# Fitting a minibinder to the loops of kynurenine formamidase

A phenylalanine on a surface loop stands out among the mostly polar and charged residues of this site. The target is kynurenine formamidase from the Terrabacteria group, and the binder is a helical miniprotein of 72 residues. Every structure and binding effect described here is predicted by computation rather than measured.

Target sequence: MPKVYDVSMLIHEGMQVYKNKDEKRPKFETTSDFQTGSAHETRLHLDAHTGTHIDAELHMVPGGKTIETVGLDKLIGPCRVIDLTGVQDGITRADLEPHAPKAGEFLLFKTRNSFEETFNFEFIYLKEDGARYLAEIGVRGVGTDGLGVERSQPDHATHVALLSKDIVVLEGLRLKDVPAGTYFMIALPLKLSGIDAAPARVILFEGLEPGTLTFA

Starting binder: GLTRLDVGGQVINLEQPNARDRSVIIIVKDVLVDGDDTMEDVVNMLKQVGLVLNEEEAQELVDKIREWLANQ

Computed backbone of the complex, before any changes:
């Protein structure tokens, strides 16, 4: 019987946000309730990069592709959670080589980030050389529990190396309870037009092999 | 050289940083490459890792770490 992991971050007004900047915190505005009207309605105010989210090329590349253009063929399919919990600072090519990444894979990085519930300025990140290695291989995507895939690198070298090659960047996962191994992933960003990212709900199926999918 | 900084009466060790100073260096390195942080943002981020500075002191810290990085 397949097991399902919801690897998505809960979005709430007190949640972790990038660099703990107060202006990035979600705000849930009650626009009507049963004292003021006939229904409860809420307006969401949140950054496109809130919680579990997928970056689009526009995030780091002027004139780049927007989030609604990321194909479902990259977001629904096999993925692999790899154990990088021994990495102390940033994931390098040398850290990745033992895992033998292959073209077309979607790699989810289980790191120290996977066990942290607050924003850590020293979050484990994918270093430029690791990103270039994965881009040369032609991976389909990468995912991290960190709210960012990189920090402290000039020119956003990791994001640019990945996004410029149409490699999906999935951030803000919750992999703590997910053992390293292979899974079937469904990662669905909100279908928002013309912007740089969207929050996504991401689930992993253990023991599910749905066969070949076609995308219209 | 600049192996230790004294900013606002607080010493930051650049060459052999403790956990707080490591976080401080990482925060400032990110500030220097992103360009999107106000000095108020920097003060708030530093406070969260245990370094309490005013904006003038935070700017001094950023300038000194920039100088240190330029000499690496």
């Amino acid at each position: 019987m397949p097991k399902v992991y919801d690897v998505s971050m809960l979005i709430h007004e007190g949640m972790q946000v990038y660099k703990n900047k107060d202006e990035k915190r979600p705000k849930f505005e009650t626009t009507s309730d049963f004292q003021t009207g006939s229904a409860h309605e809420t307006r969401l105010h949140l950054d496109a990069h809130t919680g579990t989210h997928i970056d689009a090329e526009l995030h780091m590349v002027p004139g780049g592709k927007t989030i609604e253009t990321v194909g479902l063929d990259k977001l629904i399919g096999p993925c692999r959670v790899i154990d990088l919990t021994g990495v102390q600072d940033g994931i390098t090519r040398a850290d990745l080589e033992p895992h033998a990444p292959k073209a077309g894979e979607f790699l989810l990085f289980k790191t120290r980030n996977s066990f942290e519930e607050t924003f850590n300025f020293e979050f484990i990140y994918l270093k430029e050389d690791g990103a270039r290695y994965l881009a040369e291989i032609g991976v389909r995507g990468v995912g991290t529990d960190g709210l960012g895939v990189e920090r402290s690198q000039p020119d956003h070298a990791t994001h640019v190396a990945l996004l410029s090659k149409d490699i999906v960047v999935l951030e803000g996962l919750r992999l703590k309870d997910v053992p390293a191994g292979t899974y079937f992933m469904i990662a669905l960003p909100l279908k928002l037009s013309g912007i740089d990212a969207a929050p996504a709900r991401v689930i992993l199926f253990e023991g599910l092999e749905p066969g070949t999918l076609t995308f219209a | 050289g600049l192996t230790r900084l004294d900013v606002g009466g607080q010493v930051i060790n650049l060459e052999q940083p403790n956990a707080r100073d490591r976080s401080v260096i990482i925060i400032v390195k990110d500030v220097l490459v992103d360009g999107d942080d106000t000095m108020e943002d920097v003060v708030n981020m530093l406070k969260q890792v245990g370094l309490v500075l005013n904006e003038e002191e935070a700017q001094e810290l950023v300038d000194k770490i920039r100088e240190w990085l330029a000499n690496q």

At the start, the binder's Ile27, Met45, Gln48 and Val49 gather around that phenylalanine, the target's Phe121. Binder aspartates pair with the target's Lys19 and Lys21, while helix 1 runs along the target loop from Arg151 to Pro154. Each round edits the parent sequence, meaning the best binder so far.

## Round 1: Asp37Tyr

The binder's Asp37, in the loop after helix 1, forms salt bridges with target Lys19 and Lys21. With tyrosine here, predicted affinity falls, and the edit is dropped. The ring rests against Lys19, but that probably cannot repay the loss of a negative charge between two lysines.

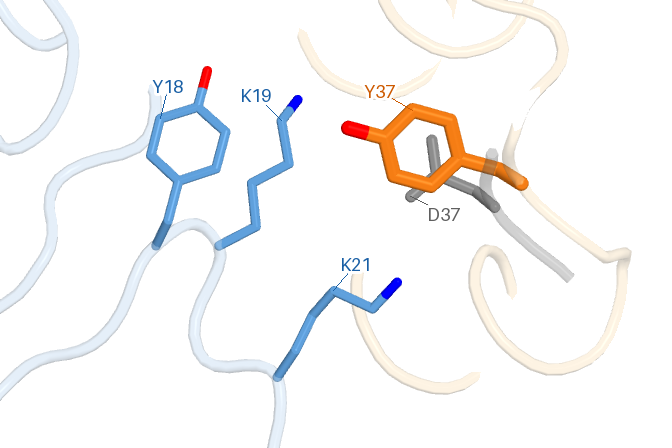
Asp37Tyr beside target Tyr18, Lys19 and Lys21, with the old side chain in gray, the new one in orange and target residues in blue. Dashes in these pictures mark polar contacts in a single prediction; a bond that most other predictions lack is treated as absent in the text.

## Round 2: Met45Asp

Met45, on the binder's helix 2, lies against target Lys19 and Phe121. The aspartate variant is expected to be a stronger binder and becomes the parent sequence. Asp45 still touches Phe121 and forms a salt bridge with target Lys21. That pairing may help, though other contacts shift too: binder Asp30 and Gln48 gain hydrogen bonds, while Asp34 and Asp37 each lose a salt bridge.

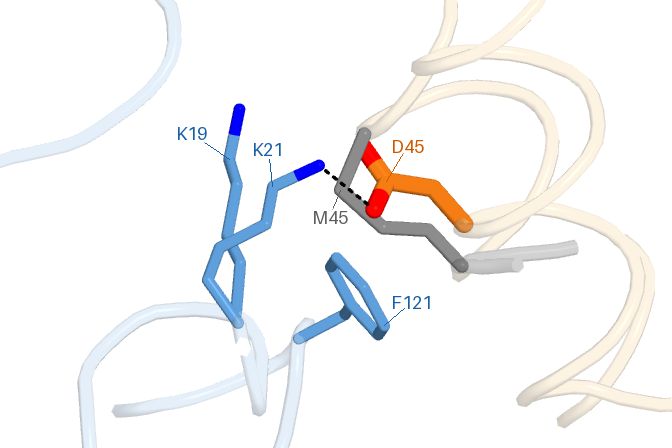
Met45Asp with target Lys19, Lys21 and Phe121.

## Round 3: Asp34Tyr

On helix 1, the binder's Asp34 now only grazes target His156. Tyrosine brings a predicted gain and is carried forward. It hydrogen-bonds to the backbone of target Ser152 and Gln153, and lies against both residues and His156. The longer aromatic side chain seems to fill space that aspartate cannot reach.

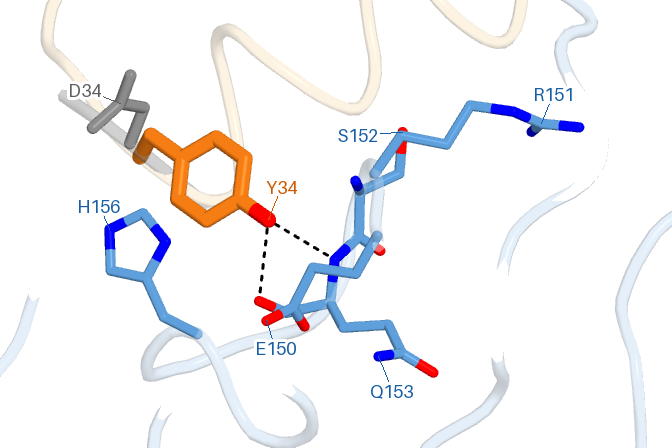
Asp34Tyr with target Ser152, Gln153, His156 and their neighbors.

## Round 4: Lys29Ser

The binder's Lys29 leans from helix 1 onto target Ser152. Shortening it to serine causes a large predicted loss, so lysine stays. The variant cannot be placed reliably on the target, which leaves the cause uncertain. Serine may both remove packing and weaken the helix.

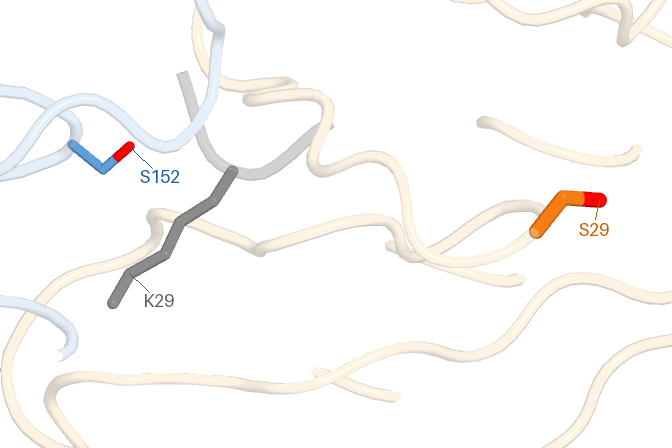
Lys29Ser, overlaid on the parent sequence's pose, near target Ser152.

## Round 5: Ala19Arg

Ala19, early in the binder's helix 1, just brushes target Glu122. Predicted affinity falls sharply with arginine, and the edit is discarded. No dependable model of the complex emerges to explain why. A nearby acid evidently does not guarantee that a long, positive side chain will fit.

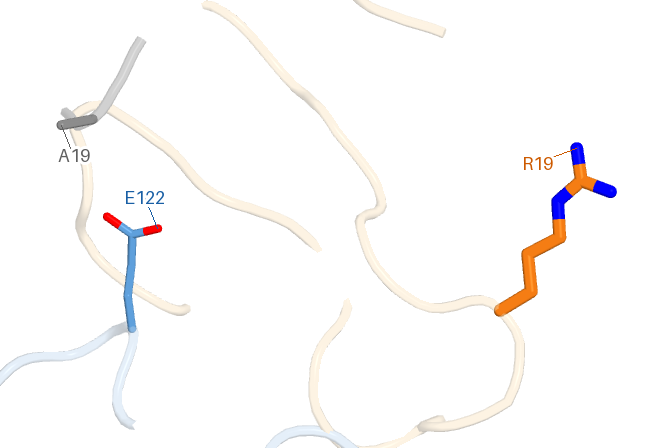
Ala19Arg, overlaid on the parent sequence's pose, near target Glu122.

## Round 6: Val33Ile

The binder's Val33, on helix 1, nestles against target Ser152, Gln153 and Pro154. Isoleucine leaves predicted affinity about level, and valine is retained. Ile33 touches Ser152 and Pro154 but not Gln153, and binder Lys29 and Asp30 stop packing against Ser152. The extra carbon appears to offer no net benefit.

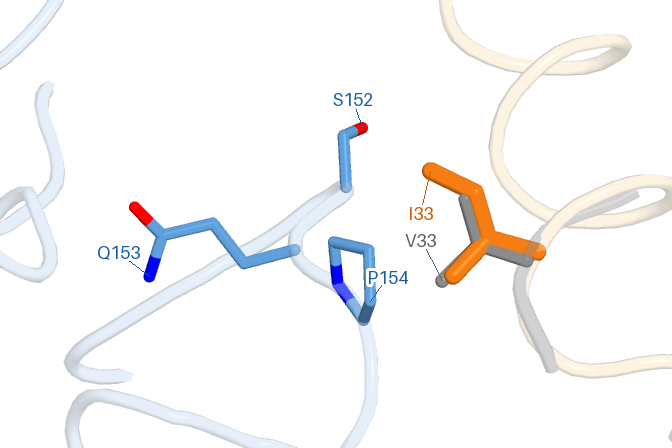
Val33Ile with target Ser152, Gln153 and Pro154.

## Round 7: Ile26Thr

Ile26, on the binder's helix 1, contacts target Glu122 and Arg151. The threonine variant is expected to bind about as well, so the parent sequence stands. Thr26 keeps only the Arg151 contact. New backbone hydrogen bonds from binder Ser23 and Asp30 may offset the lost packing.

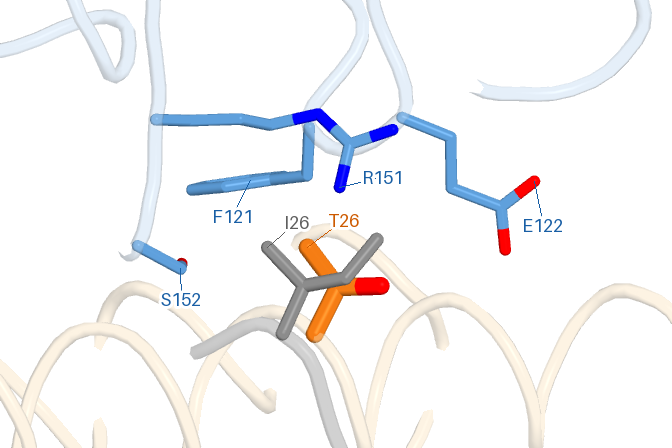
Ile26Thr among target Phe121, Glu122, Arg151 and Ser152.

## Round 8: Ile26Ala

The same Ile26, still against target Glu122 and Arg151, now becomes alanine. Predicted affinity rises, and Ala26 joins the parent sequence. It only skims the target, but binder Ser23 gains a hydrogen bond to Glu122, and the backbone of binder Asp30 gains one to target Ser152. Threonine allows similar bonds, so alanine's advantage may lie in its smaller size or its preference for helices.

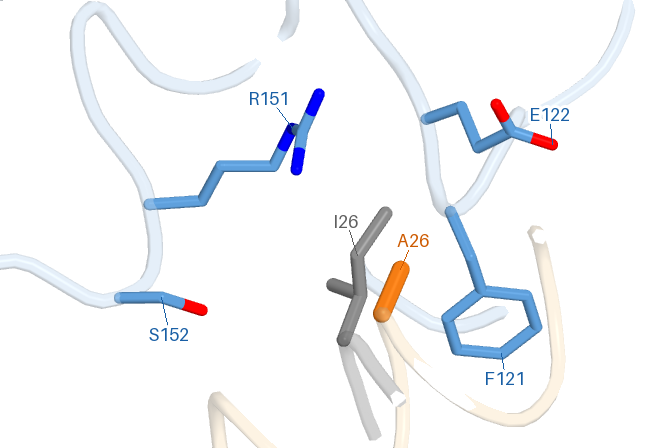
Ile26Ala among target Phe121, Glu122, Arg151 and Ser152.

## Round 9: Tyr34Asn

The binder's Tyr34 bonds to the backbone of target Ser152 and Gln153 and touches His156. Asparagine is expected to make a weaker binder and is not kept. Only a glancing contact with His156 survives, and binder Asp30 loses a hydrogen bond to Ser152. Asparagine is polar but probably too short for this job.

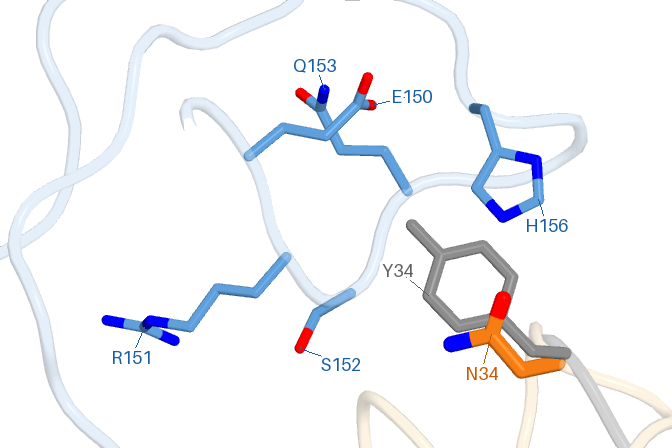
Tyr34Asn with target Ser152, Gln153, His156 and their neighbors.

## Round 10: Arg22Trp + Ile27Gln

On the binder's helix 1, Arg22 forms a salt bridge with target Glu122, and Ile27 sits against target Phe121. Replacing both gives a steep predicted loss, and neither edit is kept. The binder's position becomes uncertain. Removing a charge pair and putting a polar group beside the phenyl ring could each hurt, but their effects cannot be separated.

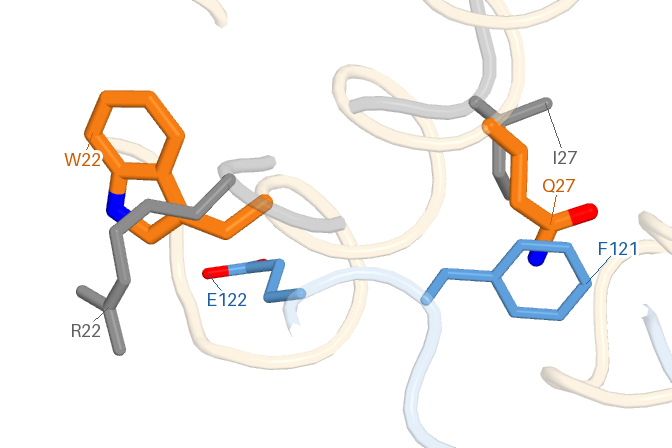
Arg22Trp + Ile27Gln with target Phe121 and Glu122.

## Round 11: Val52Asp

Val52 lies in a binder loop and makes no lasting contact with the target. Predicted affinity is essentially unchanged with aspartate, so valine remains. Asp52 also stays clear of the target, which likely explains the indifference.

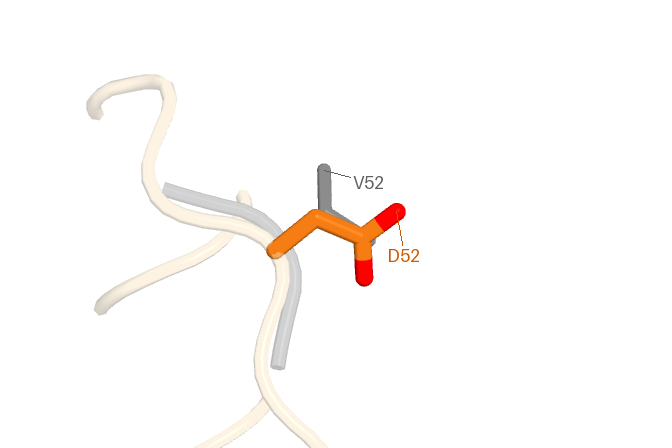
Val52Asp, with no target residue close enough to draw.

## Round 12: Asp45Asn

In the current parent sequence, binder Asp45 touches target Phe121 but no longer pairs with target Lys21. Asparagine makes no appreciable difference to predicted affinity and is not adopted. It meets Phe121 too, suggesting that a negative charge here is dispensable at this stage.

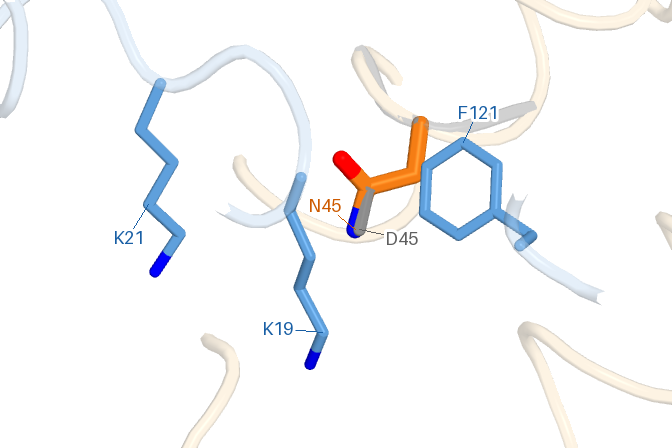
Asp45Asn with target Lys19, Lys21 and Phe121.

## Round 13: Asp45Met + Glu57His

Binder Asp45 rests on target Phe121, while Glu57, on helix 3, has no stable contact with the target. Together the edits yield a predicted gain, and both enter the parent sequence. Met45 spans target Lys19 and Phe121, binder Asp41 settles against target Lys21, and His57 stays off the interface.

This reverses the edit from round 2. Methionine may suit an interface that now includes binder Ala26 and Tyr34, or His57 may act indirectly. Neither edit can take the credit alone.

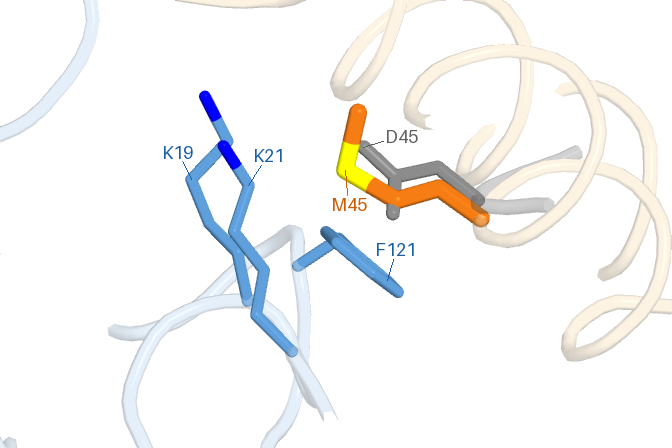
Asp45Met with target Lys19, Lys21 and Phe121.

## Round 14: Met45Val

The binder's restored Met45 touches both target Lys19 and Phe121. With valine, the design is expected to be a much weaker binder, so methionine stays. Val45 reaches only Phe121, and binder Asp30 and Asp41 each lose a contact. Since aspartate and asparagine are tolerated in earlier rounds, length is unlikely to be the whole story. Valine's branching next to the backbone may fit this helix poorly.

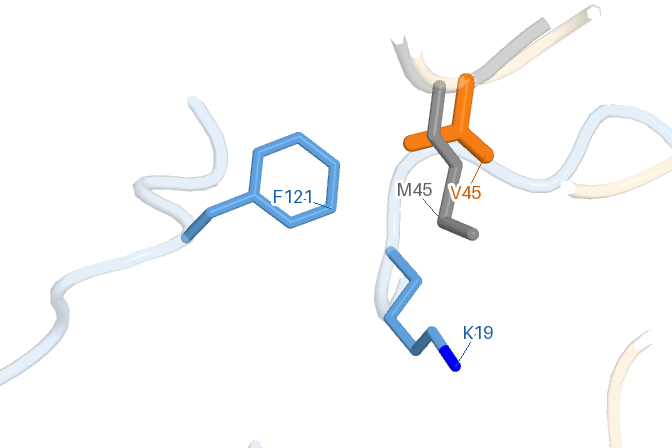
Met45Val with target Lys19 and Phe121.

## Round 15: Ala26Ile + Tyr34Asp

Binder Ala26 now touches target Phe121, while Tyr34 engages target Ser152, Gln153 and His156. Returning both to their starting residues produces a large predicted loss, and the pair is rejected. Ile26 meets target Glu122 and Arg151, and Asp34 pairs with target Lys19, but binder Asp30 loses hydrogen bonds to Ser152. A looser hold on that loop is the likely cost, consistent with rounds 3 and 8.

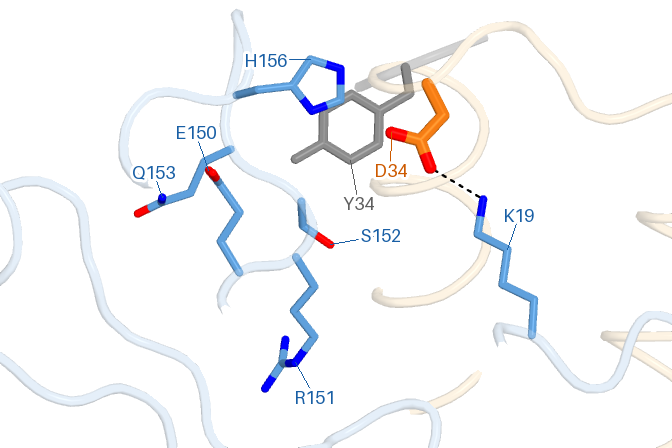
Tyr34Asp with target Lys19, Glu150 through Gln153, and His156.

## Round 16: Tyr34Thr

The binder's Tyr34, with its bonds to the backbone of target Ser152 and Gln153, is now replaced alone. Predicted affinity falls, and tyrosine keeps its place. Thr34 makes only faint contact with target Lys19. Like asparagine, it apparently lacks the reach to engage the Ser152 loop.

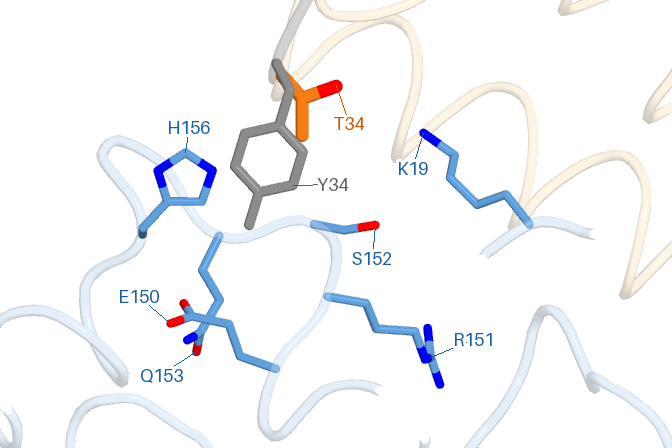
Tyr34Thr with target Lys19, Glu150 through Gln153, and His156.

## Round 17: Val33Ser + Asp36Pro

Binder Val33 lies along target Ser152, Gln153 and Pro154, and Asp36, in the binder's following loop, lightly touches target Lys21. The predicted loss is large, so both edits are dropped. Ser33 bonds to the Ser152 backbone but gives up Pro154, while Pro36 makes no persistent contact. Lost nonpolar packing, a loop constrained by proline, or both could be responsible.

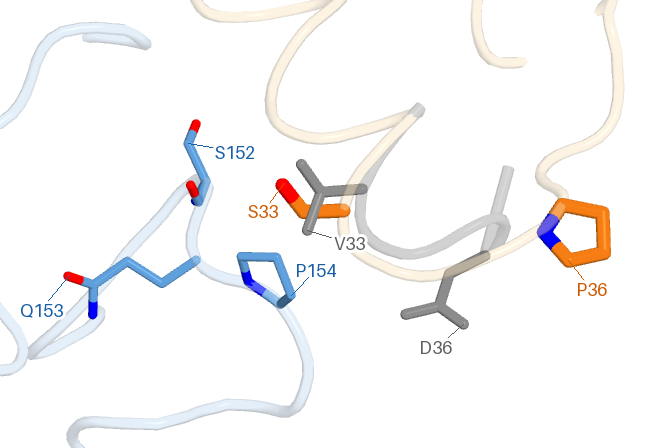
Val33Ser + Asp36Pro with target Ser152, Gln153 and Pro154.

## Round 18: Arg22Lys

The binder's Arg22 lies against target Glu122 and forms a salt bridge with it. Predicted affinity holds roughly steady with lysine, and the parent sequence is unchanged. Lys22 hardly reaches Glu122, but binder Ser23 gains a hydrogen bond to that residue, which may compensate.

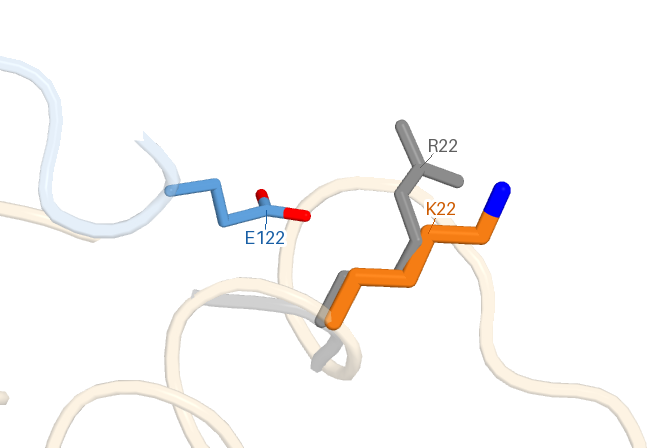
Arg22Lys beside target Glu122.

## What this target wants from a binder

The best design comes from round 13 and differs from the start by Ile26Ala + Asp34Tyr + Glu57His. It is expected to be a much stronger binder than the starting design, and its interface is modelled with confidence.

Final binder: GLTRLDVGGQVINLEQPNARDRSVIAIVKDVLVYGDDTMEDVVNMLKQVGLVLNEEHAQELVDKIREWLANQ

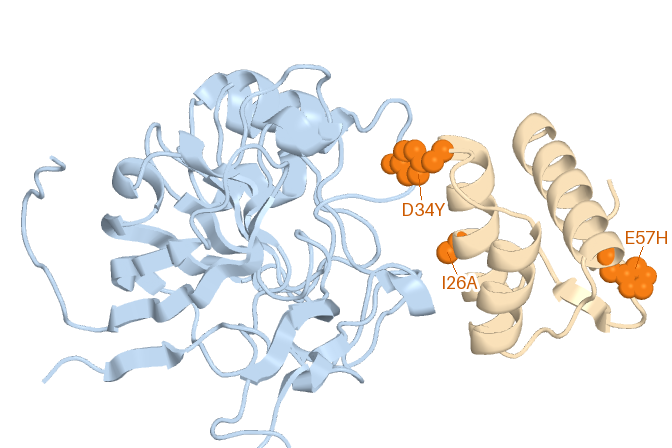
The final complex, with the target in pale blue, the binder in pale orange and side chains that differ from the start as orange spheres.

Along the target's Ser152 loop, the predictions favor a binder with tyrosine at 34, able to pack and to reach backbone hydrogen-bond partners. They also favor valine or isoleucine at 33, a small alanine at 26, and lysine over serine at 29. Binder Asp30 links this loop to target Lys19, though it is never edited.

Around target Phe121, the favored design places the binder's nonpolar Ala26, Ile27, Met45 and Val49, with the preference at 45 possibly depending on the rest of the sequence. Complementary charges surround this patch: binder Asp37 and Asp41 face the target's lysines, and arginine or lysine at 22 faces target Glu122.

The predictions argue against short side chains at binder position 34, valine at 45, arginine at 19 and tyrosine in place of Asp37. They also disfavor Arg22Trp + Ile27Gln and Val33Ser + Asp36Pro, each tested only as a pair.